A binder for this site had to solve a mixed chemical problem. The target, a DUF2461 domain-containing protein from Flavobacteriaceae, offered aromatic and aliphatic side chains on neighbouring strands and helices, with acidic and basic residues among them. Covering the greasy parts meant coming close to those charges, which are costly to take out of water without a partner.

The target sequence: MFHPNKPIYKDHLGAGFDKKPKTADFYFELGIDRCIFAGGLWRPEPKVLRSVRETIDYDGEELVKILNKKSFKTRFGELFEDAKLTNAPKGFAKDHKHIEFLKNKTFAVFQEFSTKETNKAKFDDELIAAYKEMLPFRRYLNKAITV

The starting binder, a 126-residue nanobody: DVQLVESGGGLVQAGGSLRLSCAASGFTFEDLPMYWGRQAPGKGREWVSGIVGKNGNIAYASSVKGRFTISRDNAKNTLYLQMNNLKPEDTALYYCVKMSEEVDPVTGELSITLYWGQGTQVTVSS

Predicted structure:
Amino acid sequence: MFHPNKPIYKDHLGAGFDKKPKTADFYFELGIDRCIFAGGLWRPEPKVLRSVRETIDYDGEELVKILNKKSFKTRFGELFEDAKLTNAPKGFAKDHKHIEFLKNKTFAVFQEFSTKETNKAKFDDELIAAYKEMLPFRRYLNKAITV
Amino acid sequence: DVQLVESGGGLVQAGGSLRLSCAASGFTFEDLPMYWGRQAPGKGREWVSGIVGKNGNIAYASSVKGRFTISRDNAKNTLYLQMNNLKPEDTALYYCVKMSEEVDPVTGELSITLYWGQGTQVTVSS
């Protein structure tokens, strides 16, 4: 079930759509006090992580653009930090322009909904809005892992 | 076309039990996430329970945990909600719900669509 002290997914992106293994999908969980809408890649396998880092190396400006969009940042904040590397990953300079992205092992964002929010008439609209706002981020990641 | 048809509602006294069914058609049911929602009189819709994946990751709203049990029979394309120890606060129209990613064929835009059934009424008297 939901555990606020732990990663918000298990072996695949949880209670969301399981369209294909090892893709950046989304996750929705009903919890005791909160509901979570999340998406992205949670500790992907090393080969997938390498592909994502290669994409950031040559196209990291697009990721900056997605994450810094005002509406995106308002809804999701920053990338979820999960065991981020202290040093540059192998094969990347420590002064790389996008070094802070490259240090990540997880590329996920989330929005929490209170129990009050889930009981309101417009909750479906909020889920749809969160899904649509996240979609460019998921598309960026899915492009990065299909090579 | 996606169709979701709920049944099994009725009048029941507090402490009683009901089993709801949702017959699904128009999509491949197996492994897809399915949910139960409800709408009490004068209230917004709320999520009650969900079941996701082949091995059945299951979640419940706190108000029903321990009393309700979600299950599915993929061979019959049917979702179930066993409701025990019913309370007057459980009075609501109960829906099964499917979330689906769909591409608008005109715009090419990916979006999420929520399919709600027609609902089955559960009324719990004190």

Numbering runs sequentially along each chain, not by an antibody scheme. A script chose the edits, always in the binder, and applied them to the best design so far, the incumbent. All structures and binding changes here were computed, and none was confirmed by measurement.

With Asn57Ser in CDR2, the binder was predicted to bind about as strongly as the incumbent. Asn57 had no steady contact, and serine only grazed the target's His12. The pose shifted and the binder's Glu101 lost its salt bridge to the target's Lys19, but the changes brought no net gain. The starting design stayed.

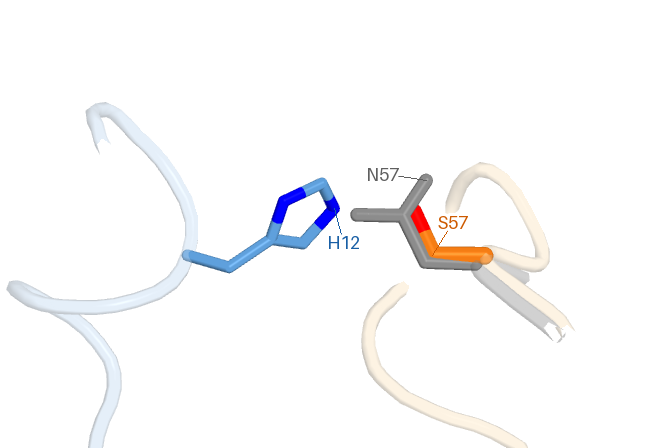
Asn57Ser near the target's His12, with the old binder laid onto the new pose (old side chain gray, new orange, target residues blue). Throughout, dashed lines are the polar contacts of just the one model drawn; the description keeps to bonds found in a majority of the models.

Predicted binding with Ile112Phe and Leu114Tyr, both in CDR3, worsened. Ile112 had nestled against the target's Phe17, Phe26, Ile128 and Tyr131, while Leu114 lay against its Asp124. The variant had no reliable pose. The rings may have been too bulky, though neither could be blamed individually.

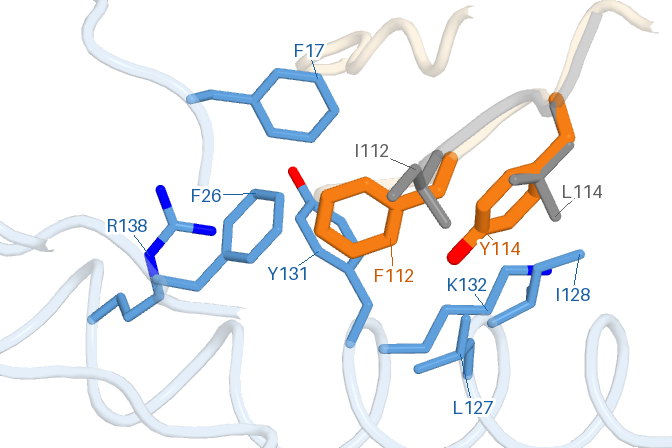
Ile112Phe and Leu114Tyr laid onto the earlier pose, with target residues including Phe17, Phe26, Ile128 and Tyr131.

When the binder took on Leu110Ile and Ser111Leu, its modelled engagement was impaired. Leu110 had rested on the target's Leu135, and Ser111 had skimmed its Ile128, Tyr131 and Lys132. No convincing placement remained, perhaps because the new branching or added bulk crowded that helix.

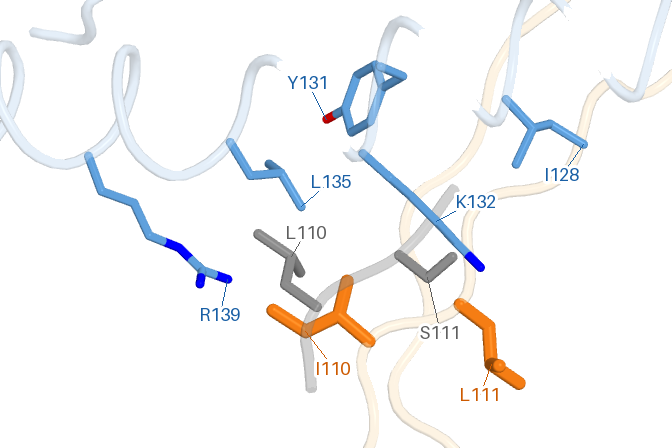
Leu110Ile and Ser111Leu with the target's Ile128, Tyr131, Lys132 and Leu135.

From what the model said, Leu114Pro likely diminished binding. Leucine's contact with the target's Asp124 gave way to an uncertain pose. Proline has less reach, lacks a backbone NH and restricts the chain, any of which could have unsettled this end of CDR3.

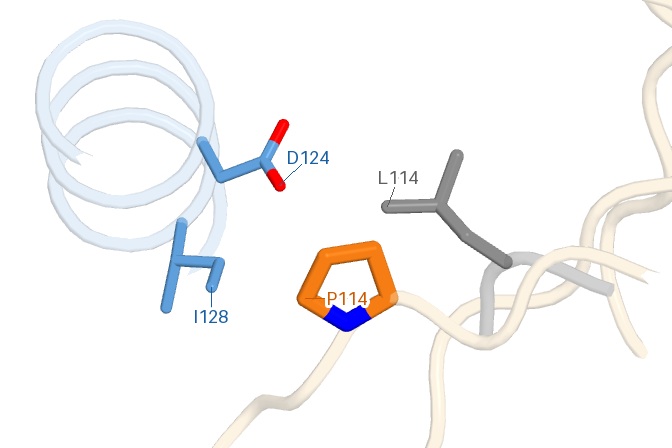
Leu114Pro beside the target's Asp124 and Ile128.

Glu101Tyr in CDR3 was expected to lower affinity. Despite lying near the target's Asp25, the glutamate had formed salt bridges with Lys19 and Arg138, hydrogen-bonded to Tyr131, and pressed against Phe17 and Phe26. The variant could not be placed with confidence, plausibly because a neutral ring cannot replace those charge pairs.

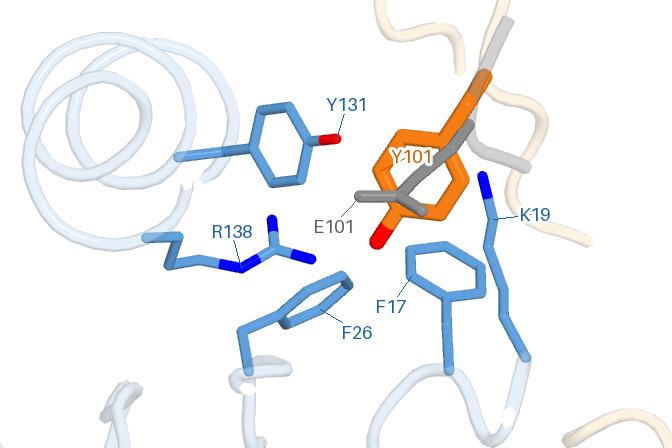
Glu101Tyr laid onto the earlier pose, with the target's Lys19, Tyr131 and Arg138.

The design carrying Ser100Phe and Ile112Arg was predicted to bind more weakly than the incumbent. Ser100 had only brushed the target's Phe17, whereas Ile112 had sat among hydrophobic side chains. Burying a charge there seemed a likely cost, but with two edits and no dependable pose, the cause stayed open.

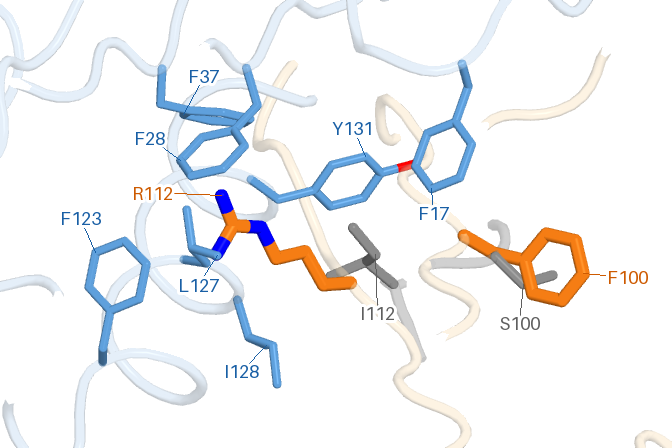
Ser100Phe and Ile112Arg laid onto the earlier pose, with target residues including Phe17, Leu127, Ile128 and Tyr131.

Computed binding with Pro33His in CDR1 and Met99Thr in CDR3 worsened. Both original residues had leaned on the target's Phe17, and both replacements were more polar. No settled pose emerged to show which mattered.

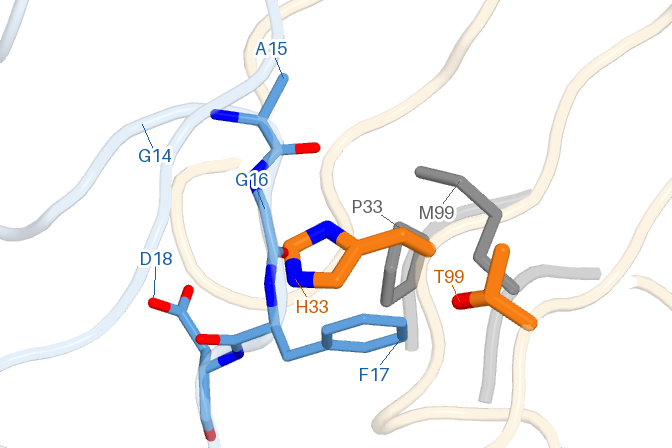
Pro33His and Met99Thr laid onto the earlier pose, near the target's loop around Phe17.

With Met99Thr alone, modelled engagement was impaired, and the pose was again uncertain. Threonine probably offered too little hydrophobic surface to replace the methionine that had met the target's Phe17. Since this edit was harmful by itself, the previous design said little about His33.

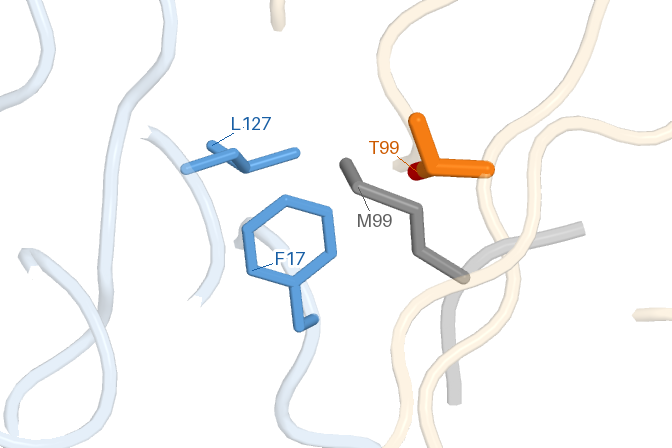
Met99Thr with the target's Phe17 and Leu127.

According to the model, Glu101Asp likely diminished binding. Aspartate kept the charge on a side chain one carbon shorter, yet yielded no trustworthy pose. Charge alone apparently was not enough, and the carboxylate may have needed glutamate's length to reach partners such as the target's Tyr131 and Arg138.

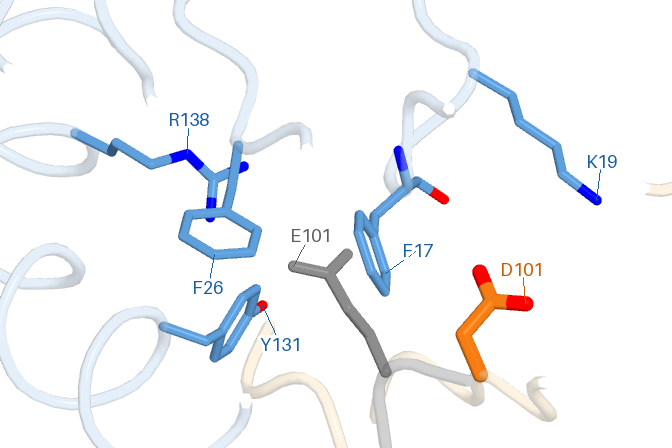
Glu101Asp with the target's Lys19, Phe26, Tyr131 and Arg138.

Gly53Phe in CDR2, together with Glu101His, was expected to lower affinity. Gly53 had made no steady contact, and the variant found no clear pose. Losing the glutamate's salt bridges would fit the other results at position 101, although the phenylalanine could also have contributed.

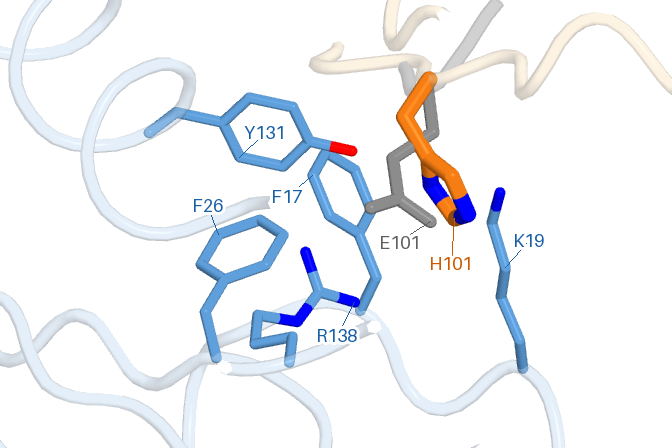
Glu101His laid onto the earlier pose, with the target's Lys19, Tyr131 and Arg138.

The binder with Met99Ile was predicted to bind more strongly than the incumbent. The pose shifted, and where methionine had touched the target's Phe17, isoleucine settled against Phe28 on a strand. Isoleucine and threonine both branch close to the backbone, so their opposite outcomes suggested that hydrophobic bulk was what counted. This design became the incumbent.

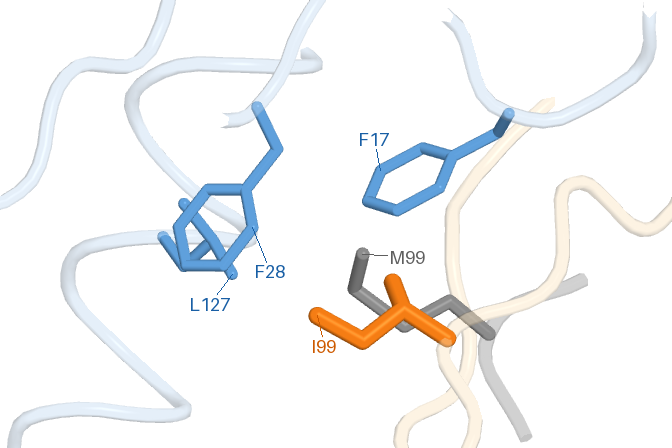
Met99Ile with the target's Phe17, Phe28 and Leu127.

Predicted binding with Tyr35Met in CDR1 worsened. Tyrosine had spanned the target's Phe28 and Leu30, while methionine, in a different pose, reached only Phe28. A broad, rigid ring seemed to cover this strand better than a flexible chain, and Tyr35 stayed.

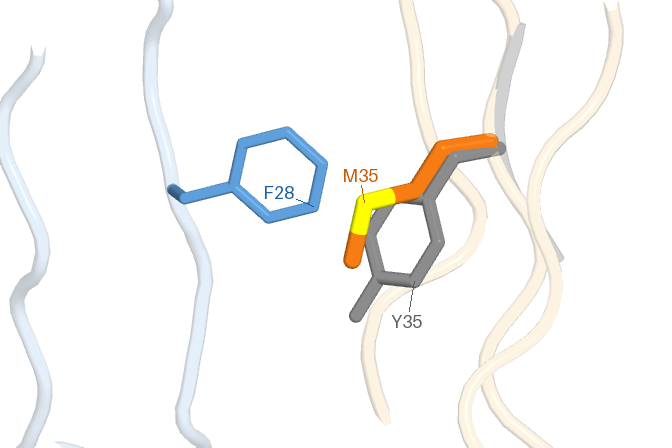
Tyr35Met beside the target's Phe28, with the old binder laid onto the new pose.

When the binder took on Ala59Gly in CDR2, its modelled engagement was greatly enhanced. Alanine had pressed on the target's Leu30, which glycine hardly touched, so the contacts did not explain the gain. The pose shifted, and removing the methyl group may have let the surfaces settle together better. Gly59 was carried forward.

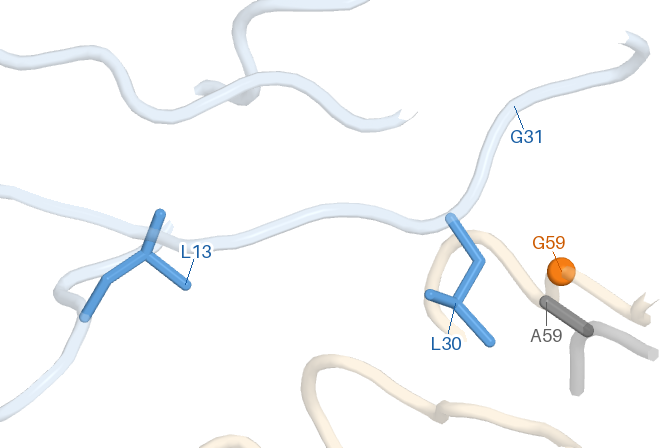
Ala59Gly with the target's Leu13, Leu30 and Gly31.

From what the model said, Asn57Arg with Leu114Ile likely enhanced binding. Asn57 had by then been grazing the target's Glu29, and arginine lay against it and formed a salt bridge. Ile114 kept leucine's contacts with the target's Asp124 and Leu127, while some packing elsewhere was lost. The new charge pair was an appealing explanation, but neither edit was tested alone. Both joined the incumbent.

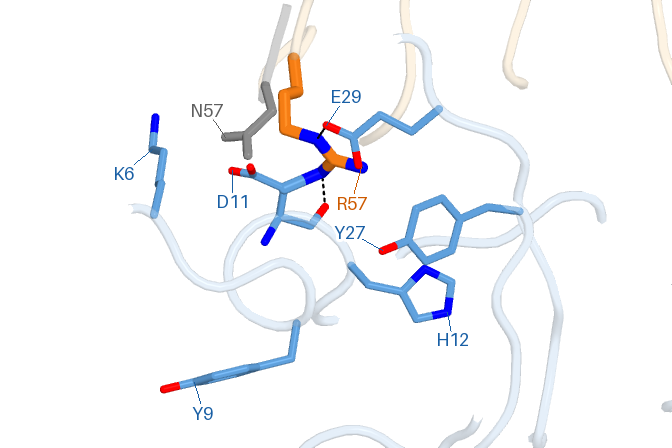
Asn57Arg with target residues including His12, Tyr27 and Glu29.

Gly59Arg with Ile114Gly was expected to lower affinity sharply. One edit put a long, charged side chain beside the target's Leu30, where even alanine had fared worse than glycine. The other removed the side chain covering its Asp124 and Leu127. Either could explain why no credible pose remained.

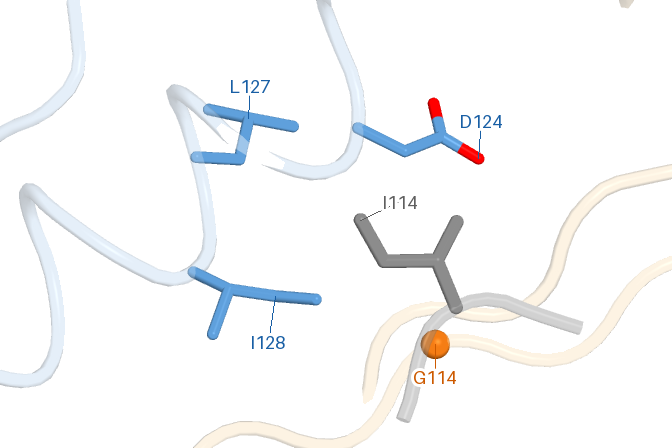
Ile114Gly laid onto the earlier pose, with the target's Asp124, Leu127 and Ile128.

The design with Pro33Asp and Ile112Met was predicted to bind more strongly than the incumbent. Position 33 traded packing on the target's Phe17 for a salt bridge with Lys19. Met112 kept isoleucine's contacts with the target's Phe26, Ile128 and Tyr131 and added Leu127, perhaps helped by its flexibility. The binder's Lys54 also gained a backbone hydrogen bond with the target's Asp18. The edits could not be credited separately, and both were kept.

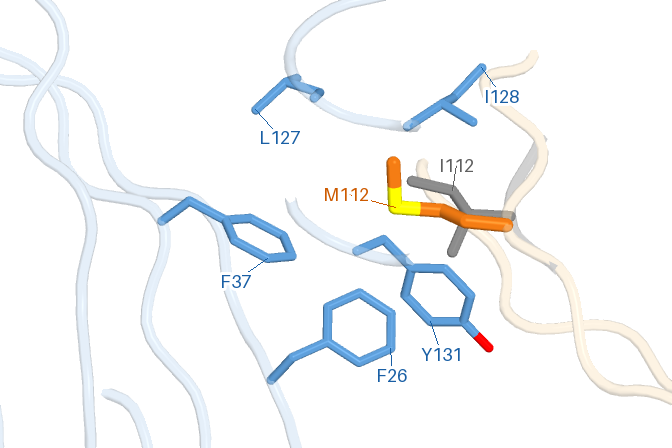
Ile112Met among the target's Phe26, Phe37, Leu127, Ile128 and Tyr131.

Computed binding with Asp33Tyr and Met112Tyr worsened greatly, and the pose became unreliable. The pair gave up the charge that had met the target's Lys19 and put a rigid ring into methionine's hydrophobic niche. Both were plausible costs, and the incumbent stayed.

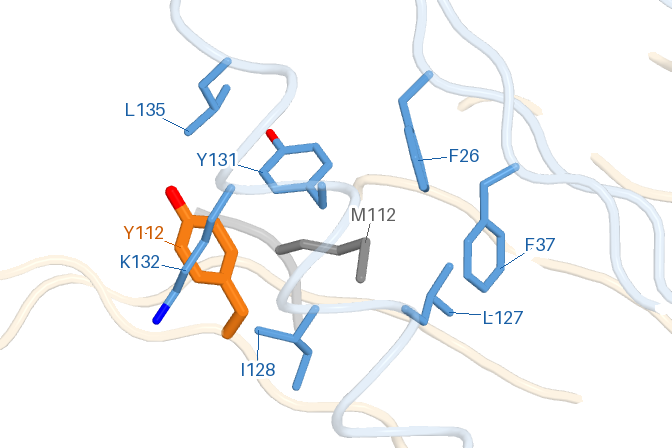
Met112Tyr with target residues including Phe26, Leu127, Ile128 and Tyr131.

The best design overall carried Pro33Asp, Asn57Arg, Ala59Gly, Met99Ile, Ile112Met and Leu114Ile. It was predicted to bind far better than the start, with a confidently modelled interface.

Its sequence: DVQLVESGGGLVQAGGSLRLSCAASGFTFEDLDMYWGRQAPGKGREWVSGIVGKNGRIGYASSVKGRFTISRDNAKNTLYLQMNNLKPEDTALYYCVKISEEVDPVTGELSMTIYWGQGTQVTVSS

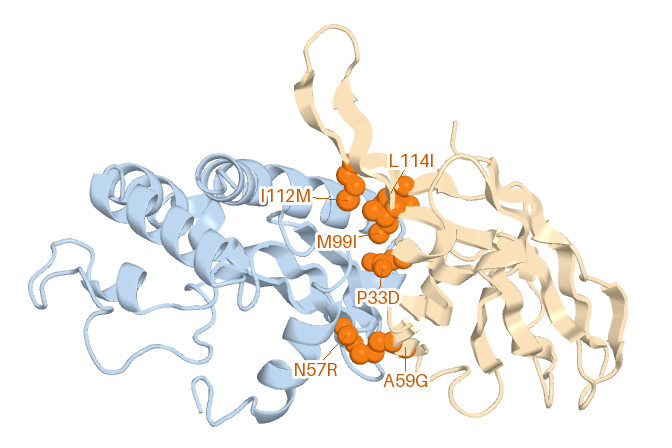
The whole final complex, with the target pale blue, the binder pale orange and side chains that differ from the start as orange spheres.

The predictions favored a hydrophobic core built on aliphatic CDR3 side chains: Ile99 against the target's Phe26 and Phe28, Leu110 on its Leu135, Met112 among its Phe26, Leu127, Ile128 and Tyr131, and Ile114 over its Asp124 and Leu127. The binder's aromatic Tyr35 and Trp47 covered the target's Phe28 and Leu30, with glycine preferred nearby at binder position 59.

Around that core, they favored complementary charges with enough reach. The best supported was the binder's Glu101, which paired with the target's Arg138 and hydrogen-bonded to Tyr131. The binder's Asp33 and Arg57 met the target's Lys19 and Glu29, respectively, though each arrived alongside another edit.

Single edits argued against shortening or neutralizing Glu101, and against threonine at 99, methionine at 35 and proline at 114. Paired edits suggested, less firmly, avoiding rings or a positive charge at 112, arginine at 59, and glycine or tyrosine at 114.